Side-chain edits in a nanobody designed against a Pedobacter response regulator

A helical tyrosine is the landmark of this site on a response regulator transcription factor from Pedobacter. Around it lie aliphatic side chains, several aspartates and a proline–phenylalanine loop. The binder is a 112-residue nanobody, numbered sequentially like the target and not by an antibody scheme. All structures and binding outcomes here are computed predictions, not measurements.

Target: MNKTIFLLEDDPDISDILAYVLDNSGYRVKATARVSDFCSDIEEQSPDLIILDIMLPDGNGIDVCSKIKHEKKWKNIPVIMMSAAYSAKDNICDQCGADGFISKPFDINQLLKRVEALAS

Starting binder: EVQLVESGGGLVQAGGSLRLSCVASGIIDDNDLMAWYRQPPGNERDWVATIFQTITLYADSVKGRFTVSRDNAKNTLYLQMNSLEPEDTATYYCWDFDRDIWGQGTLVTVSS

Structure prediction before any mutation:
């Protein structure tokens, strides 16, 4: 049974590349561009891993990650945060409890290694 | 079995330009995700650029100076490198994500 990844990313180019790469690596990807759609999806189905952009049109991915990590039903789902602000990496993980971090623009090889390690 | 062969490396002065080629021995097209990486002497392999369909992505250190492109009729991936700096000195590798294969690399040396 393929593991499911929820992807919250509003840039269509980044979302298309991530969905392509993860699908061809054996994952089932559900991509959304807005916090509201992501929140609706996770209420219906819990994924095996979550990838979140910090800057979203209707919210902040740090707040989304914090919500996930404080809910009993979701707190054990690994979360990878994506940001252009690499220098703030340690503060972001401490603030929301994220399990990993990827800077944008991203190295696909590094992304795949992080996903495999966390979704195993 | 598809192989990737990089070429076009060499010695160039700072501010100069080079164009690298990566020739695939098999058919590539727009749905193949391909990338350039580089390994500076004594350092880890760093990501440079990615191309997938019409999408191109660049590492911050090369953005505005490097352009990735491909010619599907020639099964060739290119990296146009302009305004070269000494820190661009590295062995440049071509990667095909779909086949998970790497070329052997081509050395670029930028002198000050």
């Amino acid at each position: 049974m393929n593991k499911t990844i929820f992807l919250l990313e509003d840039d269509p180019d980044i979302s298309d590349i991530l969905a392509y790469v993860l699908d061809n690596s054996g994952y089932r990807v559900k991509a959304t561009a807005r916090v509201s759609d992501f929140c609706s999806d996770i209420e219906e189905q819990s994924p095996d891993l979550i990838i979140l952009d910090i800057m979203l049109p209707d919210g902040n991915g740090i707040d989304v990650c914090s919500k996930i990590k404080h809910e009993k039903k979701w707190k054990n789902i690994p979360v990878i945060m994506m940001s252009a602000a690499y220098s703030a990496k340690d503060n972001i993980c401490d603030q929301c409890g994220a399990d990993g971090f990827i800077s944008k623009p991203f190295d696909i090889n590094q992304l795949l290694k992080r996903v495999e390690a966390l979704a195993s | 079995e598809v192989q990737l062969v990089e070429s076009g490396g060499g010695l160039v002065q700072a501010g100069g330009s080079l164009r690298l080629s990566c020739v695939a021995s098999g058919i590539i097209d727009d749905n193949d995700l391909m990338a350039w990486y580089r390994q500076p002497p004594g350092n880890e392999r760093d990501w440079v650029a990615t191309i997938f369909q019409t999408i191109t992505l660049y590492a911050d250190s090369v953005k505005g100076r490097f352009t990735v492109s491909r010619d599907n009729a020639k099964n060739t991936l290119y990296l146009q490198m302009n305004s070269l700096e000494p820190e661009d000195t590295a062995t440049y590798y071509c990667w095909d994500f779909d086949r998970d294969i790497w070329g052997q690399g081509t050395l670029v040396t930028v002198s000050s």

Initially, the target's Y20 is surrounded by the binder's N31 and L33 (CDR1), F52 (CDR2), and F97 and D98 (CDR3). The binder's F52, I55 and L57 cover target I17, while framework residues Y37 and W47, with W95 of CDR3, meet the target's P105–N109 stretch. Each design is made from the running best and compared with it, and edits are carried forward only where stated.

The design with L57D and Y58F, both in CDR2, is predicted to bind worse. Binder L57 rests against target I17, whereas D57 only grazes the target's P105 and F106, and binder F52 also loses I17. Position 58 stays peripheral, so uncovering the hydrophobic I17 is the likelier cost.

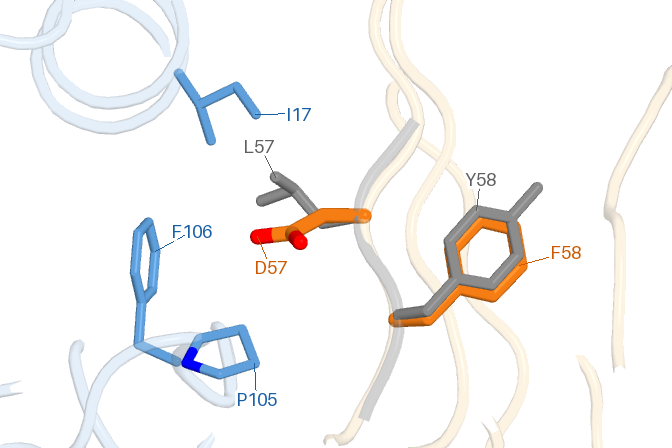
L57D and Y58F near target I17, P105 and F106, with old side chains gray, new ones orange and target residues blue. Throughout, dashed lines are the polar contacts of just the one model drawn; the discussion ignores those that don't recur across predictions.

With F52R and I55L in CDR2, the binder is predicted to bind far worse. L55 preserves the contacts with target D13 and I17, but R52 retains only Y20 of the phenylalanine's partners, giving up I17. A flexible, charged side chain probably suits this nonpolar surface less than a ring.

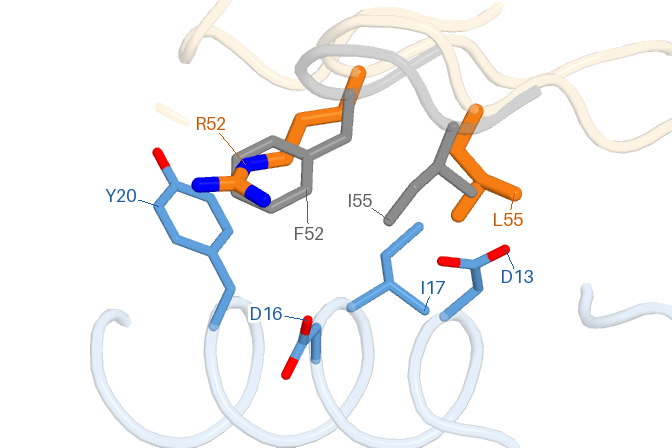
F52R and I55L beside target D13, D16, I17 and Y20.

L33Y and D98S give a design predicted to bind worse. The larger Y33 reaches target I17 and V21 and keeps I108, but leaves Y20. S98 lacks the aspartate's hydrogen bond to that same tyrosine, so both edits may loosen the hold on it.

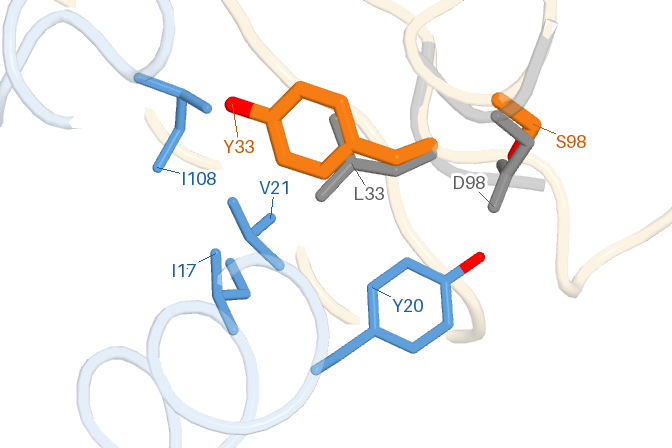
L33Y and D98S with target I17, Y20, V21 and I108.

Combining L33H with I55M yields a design predicted to bind far worse. It has no reliable modelled placement, so its contacts are unknown. A polar histidine may fit poorly where the leucine meets target Y20 and I108, though the methionine could also contribute.

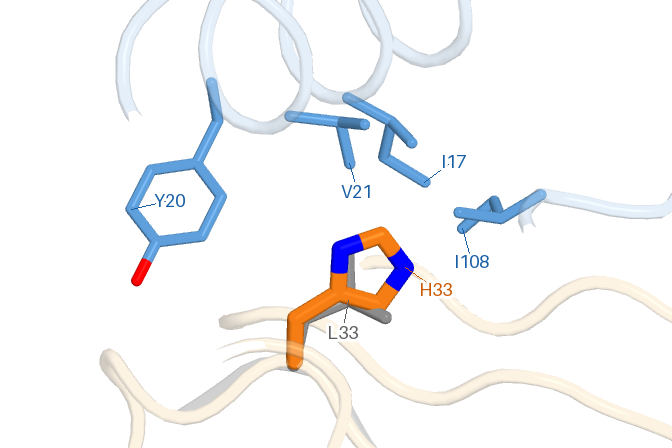
L33H, laid onto the earlier design's pose, with target I17, Y20, V21 and I108.

The pair L33E and T50D is predicted to bind far worse, and its position on the target is likewise uncertain. In the running best, binder L33 contacts target I108, and T50 of CDR2 lies at its edge. Stripping water from carboxylates in such nonpolar surroundings would plausibly be costly.

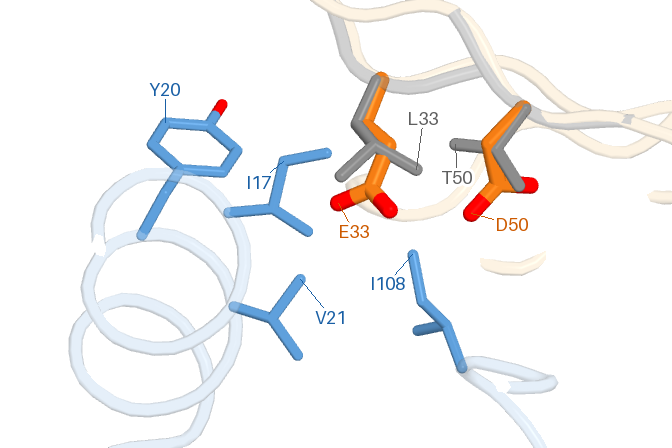
L33E and T50D, laid onto the earlier design's pose, with target I17, Y20, V21 and I108.

A design carrying I55R and Y58R is predicted to bind worse. R55 keeps the isoleucine's contacts with target D13 and I17 and adds salt bridges to D13 and D16, while R58 merely brushes P105. These contacts do not explain the decline, although exposed salt bridges often gain little over contact with water.

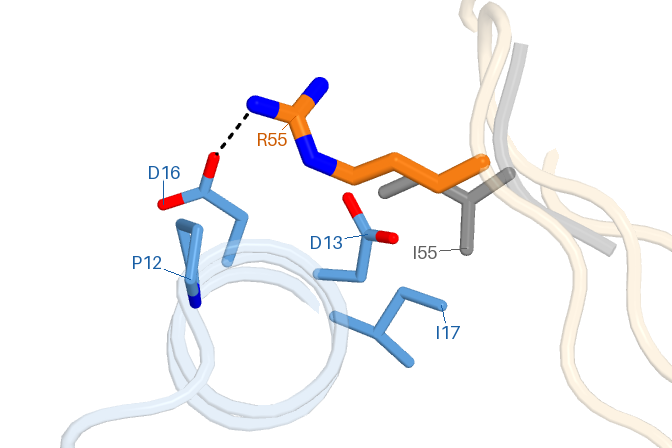
I55R beside target P12, D13, D16 and I17.

After W95K and D98P in CDR3, the nanobody is predicted to bind far worse. K95 hydrogen-bonds to target N109 but loses the tryptophan's contact with I108, and P98 cannot hydrogen-bond to Y20. Binder F97 also leaves target Y20 and V21, suggesting a disturbance across the loop.

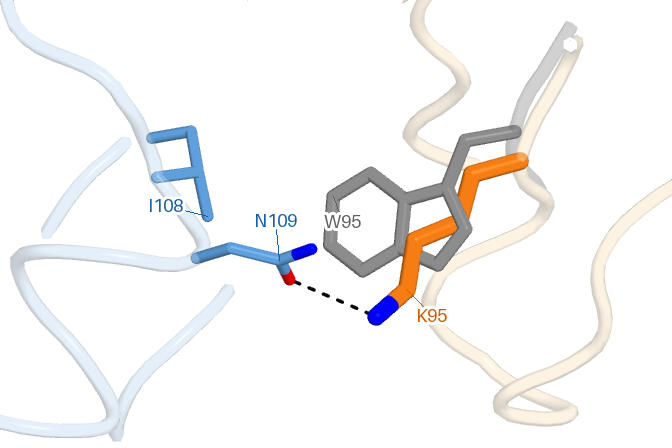
W95K next to target I108 and N109.

The CDR2 edits F52W and T54H produce a design predicted to bind better. W52 keeps target I17 and Y20 and extends to D16. H54 hydrogen-bonds to target D13, where the threonine has no lasting contact, and binder L33 shifts from I108 to I17. Broader coverage of the helix, the new bond or both may help. This design becomes the running best.

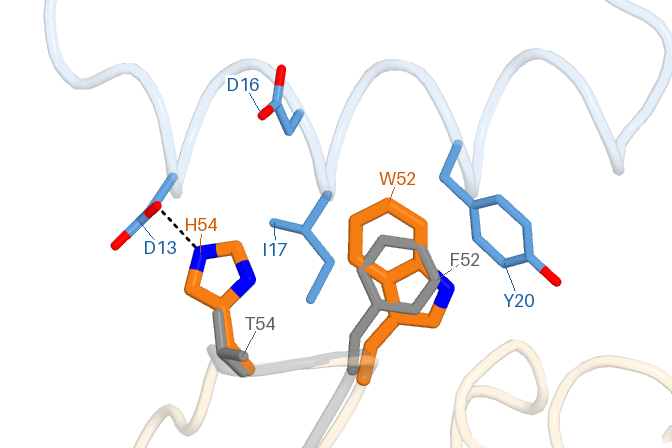
F52W and T54H with target D13, D16, I17 and Y20.

With Y58M and F97Q added, the binder is predicted to bind worse. Q97 retains target V21 and L112 and hydrogen-bonds to N24, but gives up the phenylalanine's contact with Y20. Binder H54 loses its bond to target D13, and position 58 remains marginal. The new polar contact seems a poor exchange for the ring.

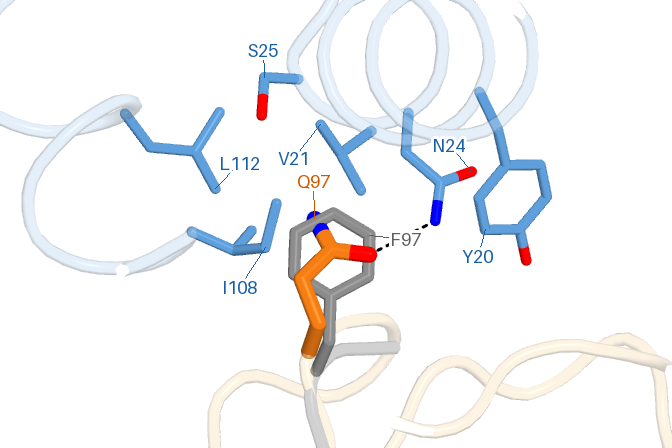
F97Q among target Y20, V21, N24, S25, I108 and L112.

W52L together with W95V is predicted to bind far worse. L52 still meets target I17 and Y20 but not D16, and V95 has no stable contact in place of those with I108 and N109. Binder F97 shifts toward these residues and away from Y20. The smaller side chains, though hydrophobic, apparently leave too much space unfilled.

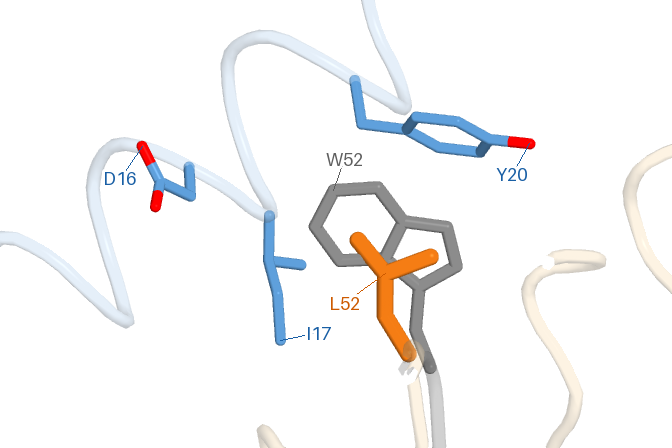
W52L beside target D16, I17 and Y20.

The design bearing I55T and L57V is predicted to bind far worse. T55 keeps target D13 and I17, and V57, like the leucine in the running best, makes only glancing contacts. Reduced nonpolar bulk and the loss of binder H54's bond to D13 may matter, but the contacts hardly explain so large a decline.

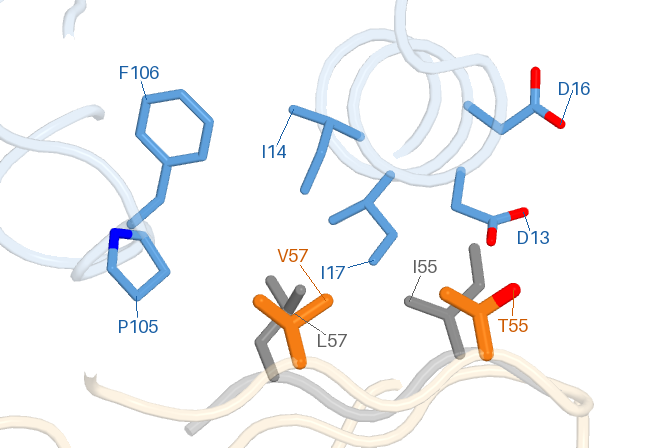
I55T and L57V with target D13, I14, D16, I17, P105 and F106.

Introducing L33P and Y58F gives a binder predicted to bind worse. P33 keeps target Y20 but loses I17, as does binder I55, while F58 still skims P105. Proline's short reach and constrained backbone probably leave I17 less well covered.

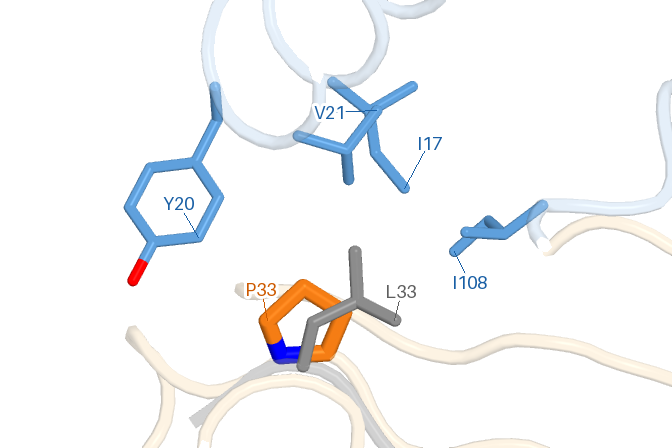
L33P near target I17, Y20, V21 and I108.

With L57M and D98E, the design is predicted to bind better. M57 settles against target P105 and F106, where the leucine only brushes I14, I17 and F106. E98 keeps the hydrogen bond to target Y20 and also lies against it, and binder L33 regains I108. Both edits keep the side chain's character while lengthening it, which may close small gaps. This design is now the running best.

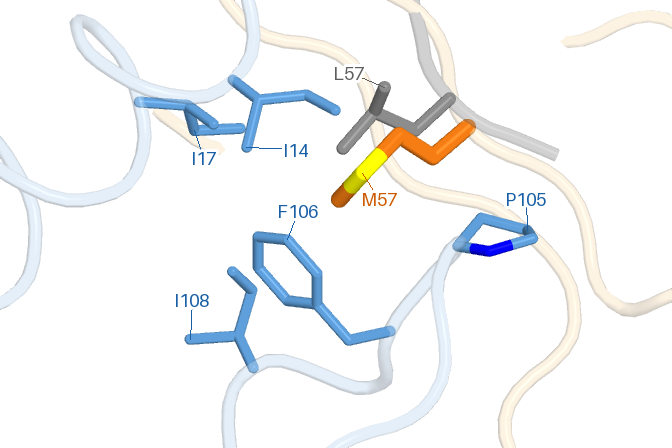
L57M with target I14, I17, P105, F106 and I108.

T50L, paired with the reversion W52F, is predicted to bind far worse. L50 gains firm contact with target I108, but F52 loses D16. Binder L33 loses target I17 and I108, and M57 moves from P105 toward D13, I14 and I17. The leucine may crowd its neighbors, and the smaller ring covers less helix.

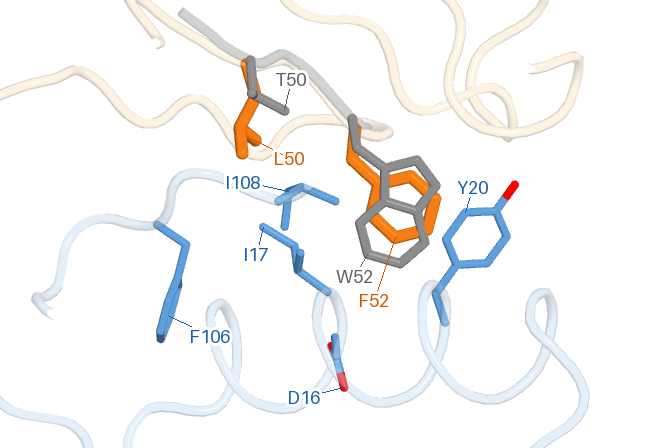
T50L and W52F with target D16, I17, Y20, F106 and I108.

The edits Y58L and F97S leave the nanobody predicted to bind far worse. S97 only grazes target V21, whereas the phenylalanine spans Y20, V21, N24 and L112. Binder H54 again loses its bond to target D13, and position 58 stays peripheral. The greater decline than in the Q97 design is consistent with serine filling still less of this patch.

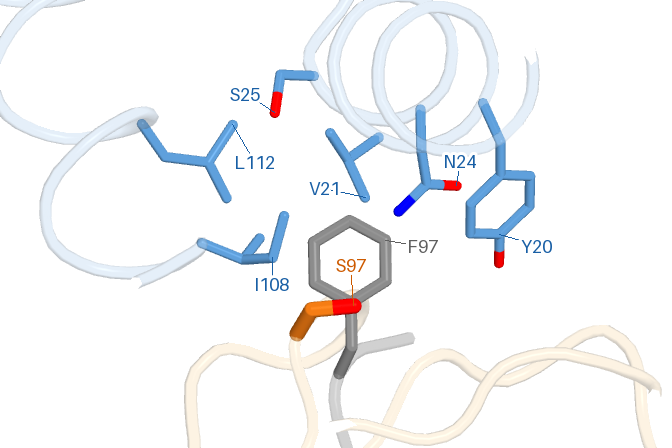
F97S among target Y20, V21, N24, S25, I108 and L112.

A design with D32T in CDR1 and Q53R in CDR2 is predicted to bind better. Neither position has a persistent target contact before or after, so contacts do not explain the gain. Both edits make the binder less negative, which could suit the aspartate-rich site, or they may alter loop shape. This design becomes the running best.

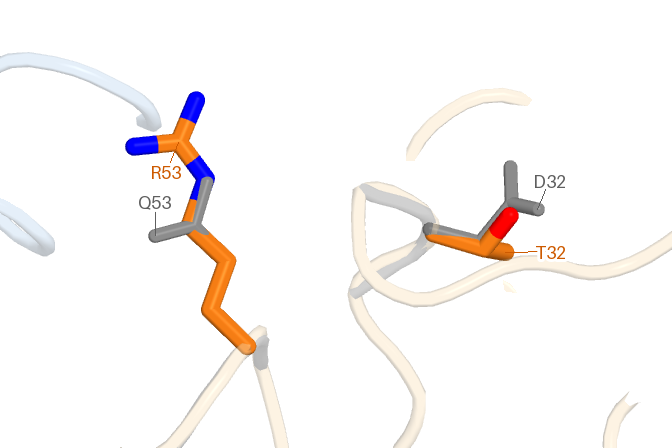
D32T and Q53R, with no target residue close enough to be drawn.

The best design overall thus carries D32T, F52W, Q53R, T54H, L57M and D98E. It is predicted to bind far better than the starting binder, with a confidently modelled interface.

Final binder: EVQLVESGGGLVQAGGSLRLSCVASGIIDDNTLMAWYRQPPGNERDWVATIWRHITMYADSVKGRFTVSRDNAKNTLYLQMNSLEPEDTATYYCWDFERDIWGQGTLVTVSS

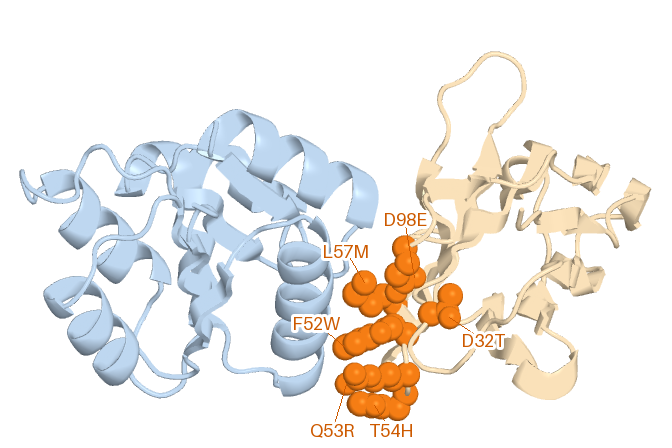
The final complex, with the target pale blue, the binder pale orange and side chains that differ from the start as orange spheres.

Because the edits come in pairs, single-position preferences remain inferences. The predictions favor large aromatics at binder positions 52, 95 and 97: tryptophan over target D16, I17 and Y20, tryptophan against I108 and N109, and phenylalanine across Y20, V21, N24, I108 and L112. They favor binder L33 and I55 around target I17, and M57 against P105 and F106. Favored polar partners are binder H54 for target D13 and E98 for Y20, with T32 and R53 outside the contact surface. Binder N31, Y37 and W47 also carry the interface but are untested.

The predictions argue against shrinking the aromatics, enlarging or charging binder position 50, or placing charges at 33, 52, 55, 57 or 95, even where a salt bridge or hydrogen bond results. They favor a well-filled nonpolar surface over target I17, Y20 and I108, with hydrogen bonds added to that packing and not exchanged for it.